Designing a nanobody against a bacterial radical SAM domain protein

This site on a bacterial radical SAM domain family protein mixes oily and charged chemistry. Its helices and loops present aromatic and aliphatic side chains close to several glutamates, so a binder must cover nonpolar surface without leaving carboxylates stranded from water or a polar partner. Every structure and binding effect described here comes from computation, not experiment.

Target sequence: MANKGYTAKDIIEQCRKLDEAGIEYYFVYMTGLAGKDKGYKNAVNSAKVFSKVNPRFVHVDSLTLFEGTELYDMARAGTFIPAGEKERLEELKVFIKNLHIRTHLFANTVSNFYPVTAYLPRDKENILSELQYILDTVSEEEMLEYRHNLKSLG

Starting nanobody: QVQLQESGGGLVQAGGSLRLSCAASGSDIRVFLAGWYRQAPGKQRELLASINLVGRTKYADSVKDRFTISRDNAKNTVYLQINSLKPEDTAVYYCNSDIFQGGLGPRSYWGQGTQVTVSS

The two are predicted to dock like this:
Amino acid sequence: MANKGYTAKDIIEQCRKLDEAGIEYYFVYMTGLAGKDKGYKNAVNSAKVFSKVNPRFVHVDSLTLFEGTELYDMARAGTFIPAGEKERLEELKVFIKNLHIRTHLFANTVSNFYPVTAYLPRDKENILSELQYILDTVSEEEMLEYRHNLKSLG
Amino acid sequence: QVQLQESGGGLVQAGGSLRLSCAASGSDIRVFLAGWYRQAPGKQRELLASINLVGRTKYADSVKDRFTISRDNAKNTVYLQINSLKPEDTAVYYCNSDIFQGGLGPRSYWGQGTQVTVSS
């Protein structure tokens, strides 16, 4: 069911009107927003919708739980289970793999250790290769430690 | 074209310190796994320290506690701080890095080396 009456069809139609008017727009996709074990499906479904429109840019972010927010409180209560570091990176990989449009892709905060600024489809296979290398060679614990250590000592 | 350039070597008295640098250059490069090696004349090249993309380090027992590897990803540069130097540390020091260029890779690259000479 579409939230508050919106559907993917409605979004696609509005973007077509913007395209006809020559108005540029961009999208943001957030890894981890769907929660643990839901990243793959969310990436595939979102990429399908994004592939039917013509955004100037696609920006990919990662969900961050900030103390004092509702989502943080839900995570502590167990009603929202956060996705792990590897799942979020795999979600990024699946999203890019299934994104079949010409666009500029920015994914600078999903991992922080692997920022992406790229043209699609030109750079797609290169990015997928690098992501797979990271997934094969860096453990969940190492990624988590990296994220925790980004805060400076000082 | 991708190149690695070591610097920071030289002549130093026993007990002294040096900071070696390995700067990677080239368009659209990302340095992943990096390591420092050394080779004395007539000996095999030995791994001293390595550091991966997320900063996890490993050290050879022979230099543990005296050498520290670090990296600056914004500068594509890897460092080796070498302290409490002994005459037996005299060698050519090489960096090696696994680098992607334009998403192609990883390929392993070596620098040309920097001489460290430790006098008594």
């Amino acid at each position: 069911m579409a939230n508050k009456g919106y559907t993917a069809k409605d979004i696609i139609e509005q973007c077509r009107k913007l395209d006809e008017a020559g108005i540029e727009y961009y999208f943001v996709y957030m890894t981890g927003l769907a929660g643990k074990d839901k990243g793959y499906k969310n990436a595939v479904n979102s990429a399908k919708v994004f592939s039917k429109v013509n955004p100037r840019f696609v920006h990919v972010d990662s969900l961050t739980l900030f103390e004092g927010t509702e989502l943080y409180d839900m995570a502590r209560a167990g009603t929202f289970i956060p996705a792990g570091e590897k799942e979020r990176l795999e979600e990024l990989k699946v999203f890019i793999k299934n994104l079949h449009i010409r666009t500029h892709l920015f994914a600078n905060t999903v991992s922080n250790f692997y920022p992406v600024t790229a043209y699609l489809p030109r750079d797609k296979e290169n990015i997928l290769s690098e992501l797979q290398y990271i997934l094969d060679t860096v453990s969940e614990e190492e990624m988590l430690e990296y994220r925790h250590n980004l805060k400076s000592l000082g | 074209q991708v190149q690695l350039q070591e610097s920071g070597g030289g002549l130093v008295q026993a007990g002294g310190s040096l900071r070696l640098s390995c700067a990677a250059s080239g368009s659209d490069i990302r340095v992943f796994l990096a390591g420092w090696y050394r080779q004395a004349p007539g000996k095999q090249r030995e791994l001293l320290a390595s550091i991966n993309l997320v900063g996890r380090t490993k050290y050879a027992d022979s230099v543990k506690d005296r050498f520290t590897i670090s990296r600056d990803n914004a500068k594509n540069t890897v460092y080796l701080q070498i302290n409490s130097l002994k005459p037996e540390d005299t060698a050519v020091y090489y960096c090696n890095s696994d680098i992607f260029q334009g998403g192609l890779g990883p390929r392993s690259y070596w620098g040309q080396g920097t001489q460290v000479t430790v006098s008594s």

Numbering is sequential along each chain. Residues discussed below belong to the target if numbered above 110, and otherwise to the binder. Each variant is compared with the parent, the best design so far.

We begin with F to V at position 32, V to R at 54 and P to W at 106. In CDR1, F32 lies against target Y114, Y133 and I134; in CDR2, V54 meets F113, V138, E142 and Y146; in CDR3, P106 rests on Y133. The complex is predicted to be far looser. No reliable pose emerges, but resizing these nonpolar side chains together plausibly spoils the fit.

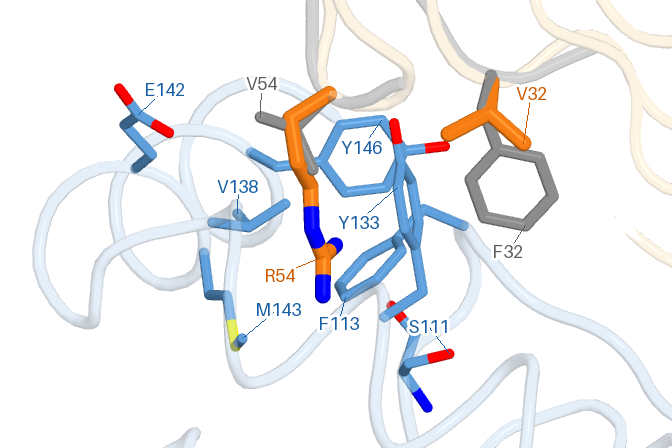
V54R and F32V, overlaid on the parent's pose near target F113, Y133, E142 and Y146, with old side chains gray, new ones orange and target residues blue. Dashes in these pictures mark polar contacts in a single prediction; the discussion ignores those that don't recur across predictions.

Next come R to K at position 30 and G to N at 102. R30 contacts target Y114, hydrogen-bonds to the P115 backbone and forms a salt bridge with E130, while G102 grazes N126. The predicted effect is unfavorable. The pose is uncertain; this parent may depend on arginine's several hydrogen-bond donors.

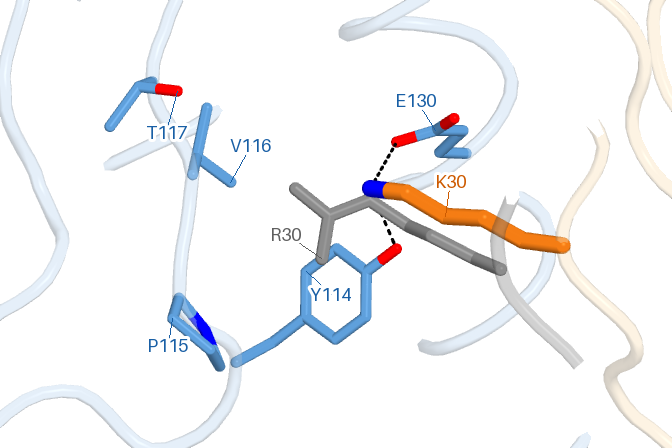
R30K beside target Y114, P115 and E130.

Consider N to V at position 52, F to W at 100 and G to N at 105. N52 hydrogen-bonds to target E142, F100 lies against E130 and Y133, and G105 brushes S129. The computed verdict is strongly detrimental, with no dependable pose. Valine cannot keep the hydrogen bond, and the larger residues may crowd the helix.

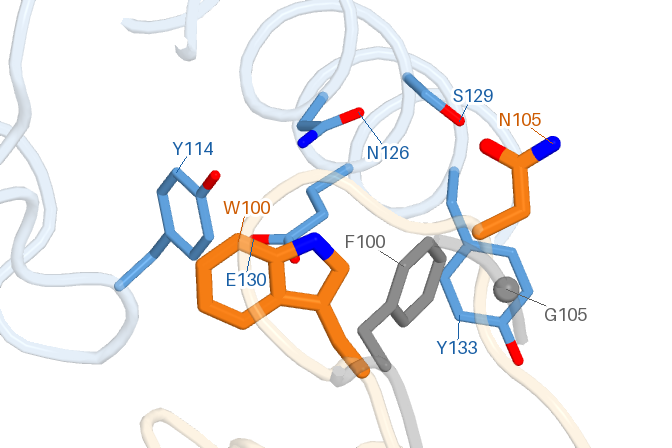
F100W and G105N, overlaid on the parent's pose near target S129, E130 and Y133.

Another variant combines N to K at position 52, G to N at 102 and L to R at 104. N52 bonds to target E142, and the other two skim N126. The complex is likely looser. Without a trustworthy pose, the cause remains open.

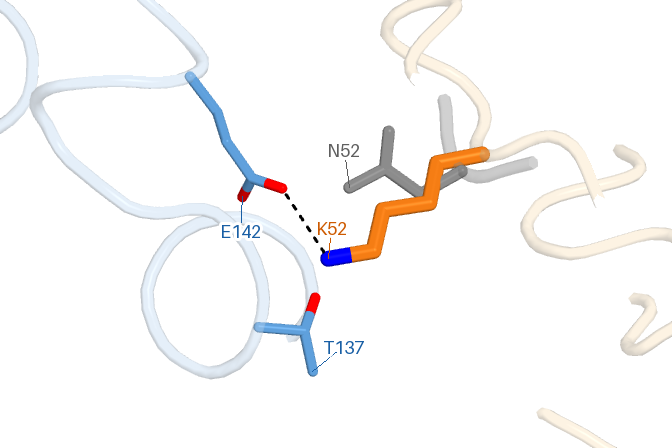
N52K beside target T137 and E142.

Now N to K at position 52 accompanies F to L at 100, replacing the partner of target E142 and the ring against E130 and Y133. The predicted effect is favorable, and this becomes the parent. K52 forms a salt bridge with E142 and bonds to the T137 backbone, while L100 adds Y114 and I134 to its neighbors. The pose shifts: binder R56 gains a salt bridge with E145 and D98 meets Y133, while R30 trades its earlier interactions for side-chain contact with P115. Charge pairing and a better nonpolar fit may both contribute.

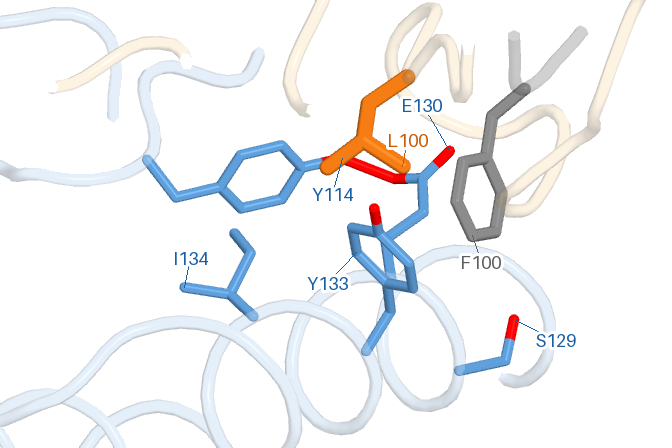
F100L among target Y114, E130, Y133 and I134.

Take L to F at position 33 and L to I at 53, which only graze target Y133 and Y146, respectively. The pair is computed to be inconsequential, so the parent stays. Both replacements remain marginal contacts, which probably explains the indifference.

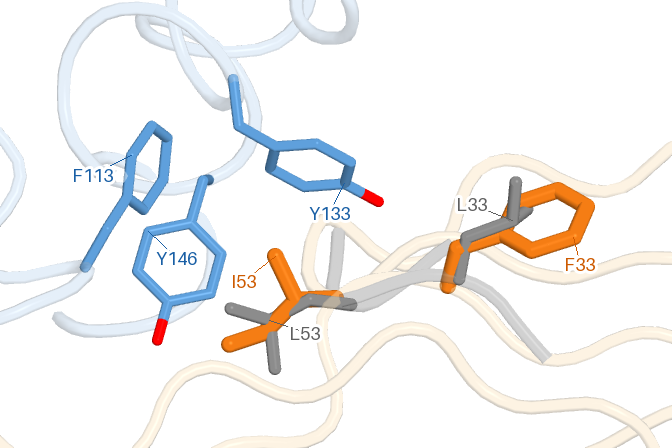
L53I and L33F near target F113, Y133 and Y146.

The next mutations are R to L at position 30, V to A at 54 and P to N at 106. R30 touches target P115; V54 meets F113, E142 and Y146; P106 spans S129, E130 and Y133. The complex is expected to be looser. L30 finds Y114 and Y146, but A54 loses its aromatic neighbors, N106 makes no lasting contact, and K52 gives up its polar links. The losses seem to outweigh the gains.

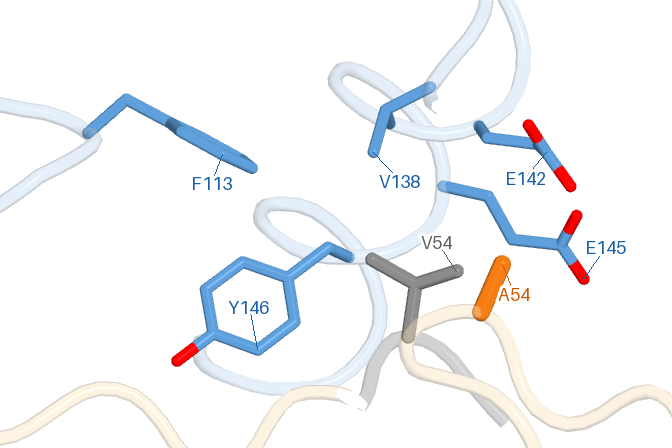
V54A near target F113, E142 and Y146.

Consider L to I at position 33, R to K at 56 and P to A at 106. L33 skims target Y133, R56 pairs with E141, E142 and E145, and P106 covers S129, E130 and Y133. The predicted effect is strongly unfavorable. Although I33 reaches T137, K56 keeps only E142 and A106 only Y133. Lysine probably cannot span the glutamates as arginine does, and alanine offers less surface than proline.

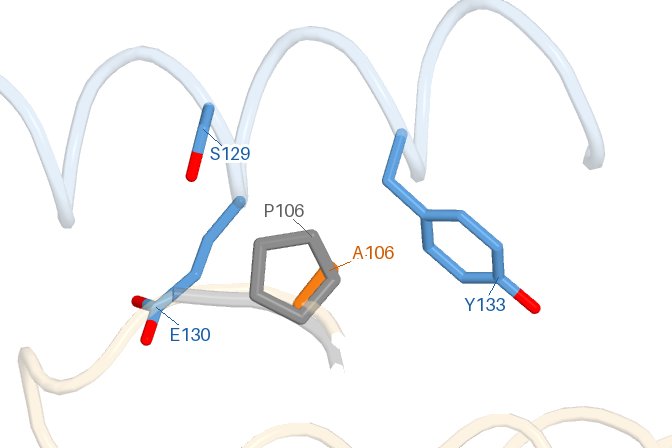
P106A beside target S129, E130 and Y133.

Now R to K at position 30 and G to N at 102 join F to W at 32. R30 touches target P115; F32 meets F113, Y133 and I134; G102 brushes Y114, V116 and E130. The computed verdict is beneficial, making this the parent. W32 extends to Y114 and V138, and N102 contacts V116 and bonds to the T117 backbone, while K30 has no stable partner. The mutations at 30 and 102 fared poorly earlier, so the shifted pose or the tryptophan may change their value.

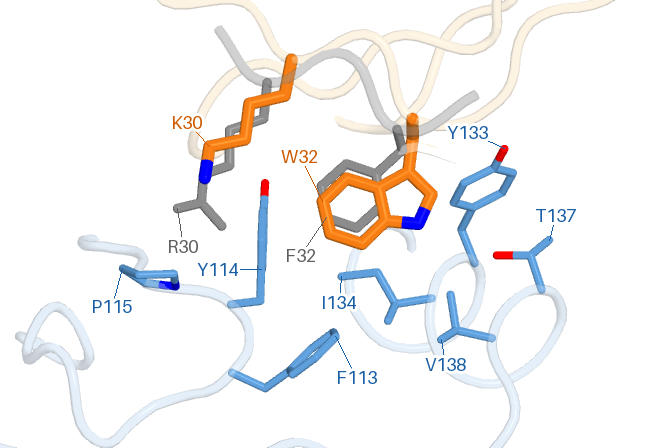
F32W and R30K near target F113, Y114, P115, Y133 and V138.

Within CDR3 come D to L at position 98, Q to P at 101 and G to S at 103. D98 hydrogen-bonds to target Y133, Q101 grazes Y114 and E130, and the G103 backbone bonds to N126 and E130. The complex is likely far looser, and no reliable pose appears. Leucine forfeits a hydrogen bond, and the other changes may distort the loop.

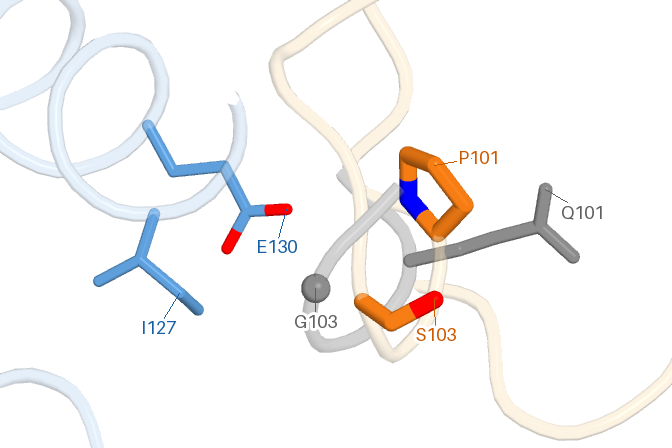
G103S and Q101P, overlaid on the parent's pose near target I127 and E130.

Next are L to R at position 104 and S to N at 108. L104 bonds through its backbone to target E130; S108 has no regular contact. The predicted effect is neutral, and the parent stands. R104 keeps the bond, which needs no particular side chain, and N108 stays unengaged.

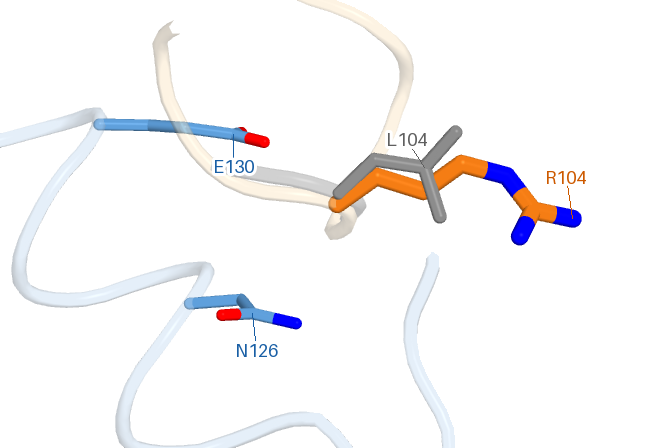
L104R near target N126 and E130.

Take G to E at position 103 and G to P at 105. Both glycines bond through their backbones to target E130, and G103 also to N126. The computed verdict is strongly detrimental. No credible pose results, but proline lacks a backbone NH to donate, and glutamate would bring negative charge near E130.

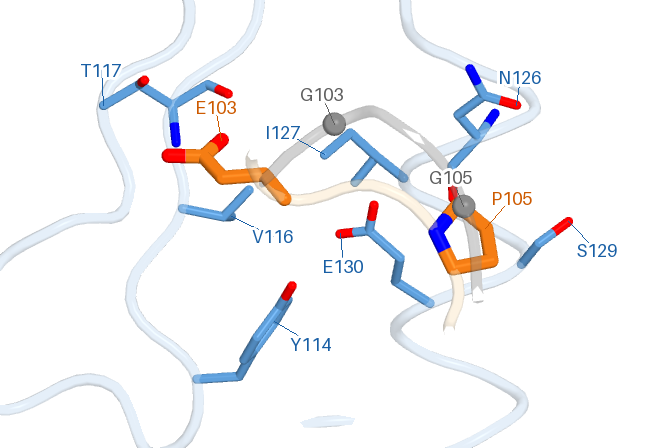
G103E and G105P, overlaid on the parent's pose near target N126, S129 and E130.

Another variant has W to F at position 32, N to S at 102 and L to R at 104. W32 touches target F113, Y114, Y133, I134 and V138; N102 meets V116 and T117; L104 bonds to E130. The complex is predicted to be tighter, and this becomes the parent. F32 retains Y133, I134 and V138, while S102 and R104 preserve the bonds to T117 and E130. Binder V54 gains E145 and L100 regains E130, but other contacts disappear, so the improvement has no clear explanation.

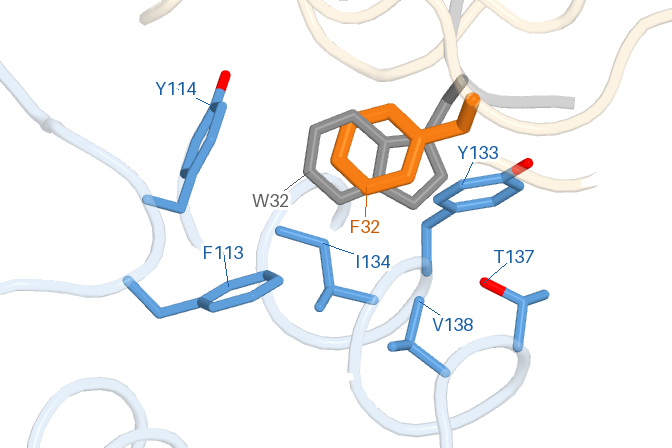
W32F among target F113, Y114, Y133, I134 and V138.

Now consider R to N at position 56, R to K at 104 and G to R at 105. R56 forms salt bridges with target E142 and E145, and the other two make backbone bonds to E130. The predicted effect is strongly unfavorable, with the pose unresolved. Asparagine cannot form salt bridges, and arginine may not fit where glycine sits.

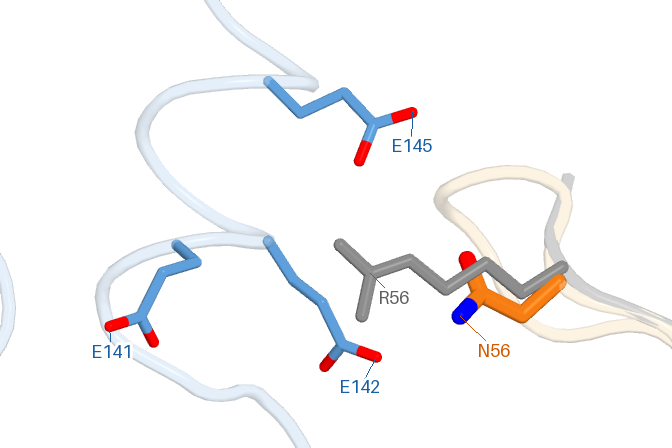
R56N, overlaid on the parent's pose near target E141, E142 and E145.

Next come Q to R at position 101, S to G at 102 and R to S at 104. Q101 brushes target Y114 and E130, S102 bonds to the T117 backbone, and R104 to E130. The computed verdict is detrimental. R101 remains peripheral and S104 keeps the backbone bond, but G102 bonds to Y114 instead. Losing the T117 link may be part of the cost.

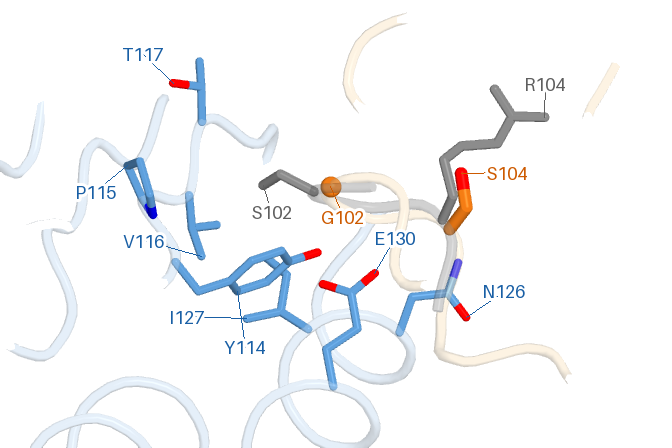
S102G and R104S near target Y114, T117 and E130.

Take L to V at position 100 and P to H at 106. L100 nestles among target Y114, E130, Y133 and I134, and P106 spans S129, E130 and Y133. The complex is expected to be far looser. V100 no longer reaches I134, and H106 keeps only Y133, suggesting a poorer fit along this helix.

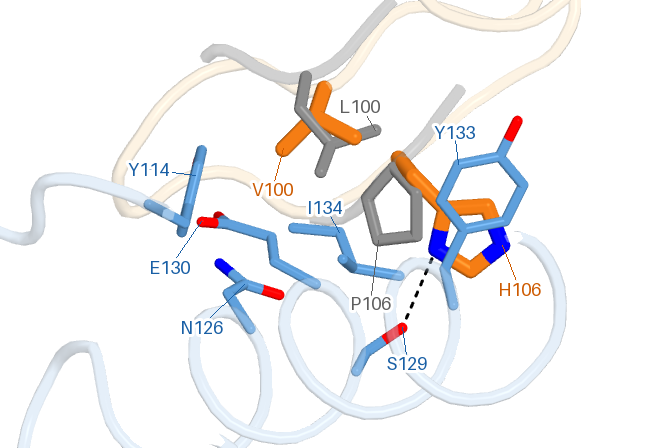
L100V and P106H near target S129, E130, Y133 and I134.

The best design is the parent carrying K30, K52, L100, S102 and R104, with F32 restored. It is predicted to bind far better than the starting nanobody, and its modelled interface is moderately confident.

Final sequence: QVQLQESGGGLVQAGGSLRLSCAASGSDIKVFLAGWYRQAPGKQRELLASIKLVGRTKYADSVKDRFTISRDNAKNTVYLQINSLKPEDTAVYYCNSDILQSGRGPRSYWGQGTQVTVSS

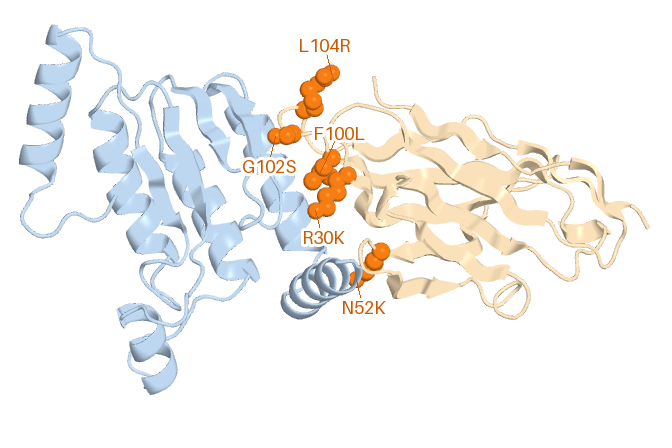
The final complex, with the target pale blue, the binder pale orange and side chains differing from the start as orange spheres.

The predictions favor a nonpolar core around target Y133 and I134, supplied by an aromatic residue at binder position 32, leucine at 100 and proline at 106, with D98 bonding to Y133. In CDR2 they favor V54 against Y146 and positive charge facing the glutamates: K52 for E142, and R56 for E142 and E145. In CDR3 they favor a small polar residue at 102 for the T117 backbone, and glycines at 103 and 105 presenting their backbones to E130. Positions 33, 53, 104 and 108 look more tolerant.

The predictions disfavor variants that shrink 54 or shorten 56, put valine or tryptophan at 100, or replace P106, G103 or G105. Because mutations always came in groups, these preferences are inferences, and they may change with the pose.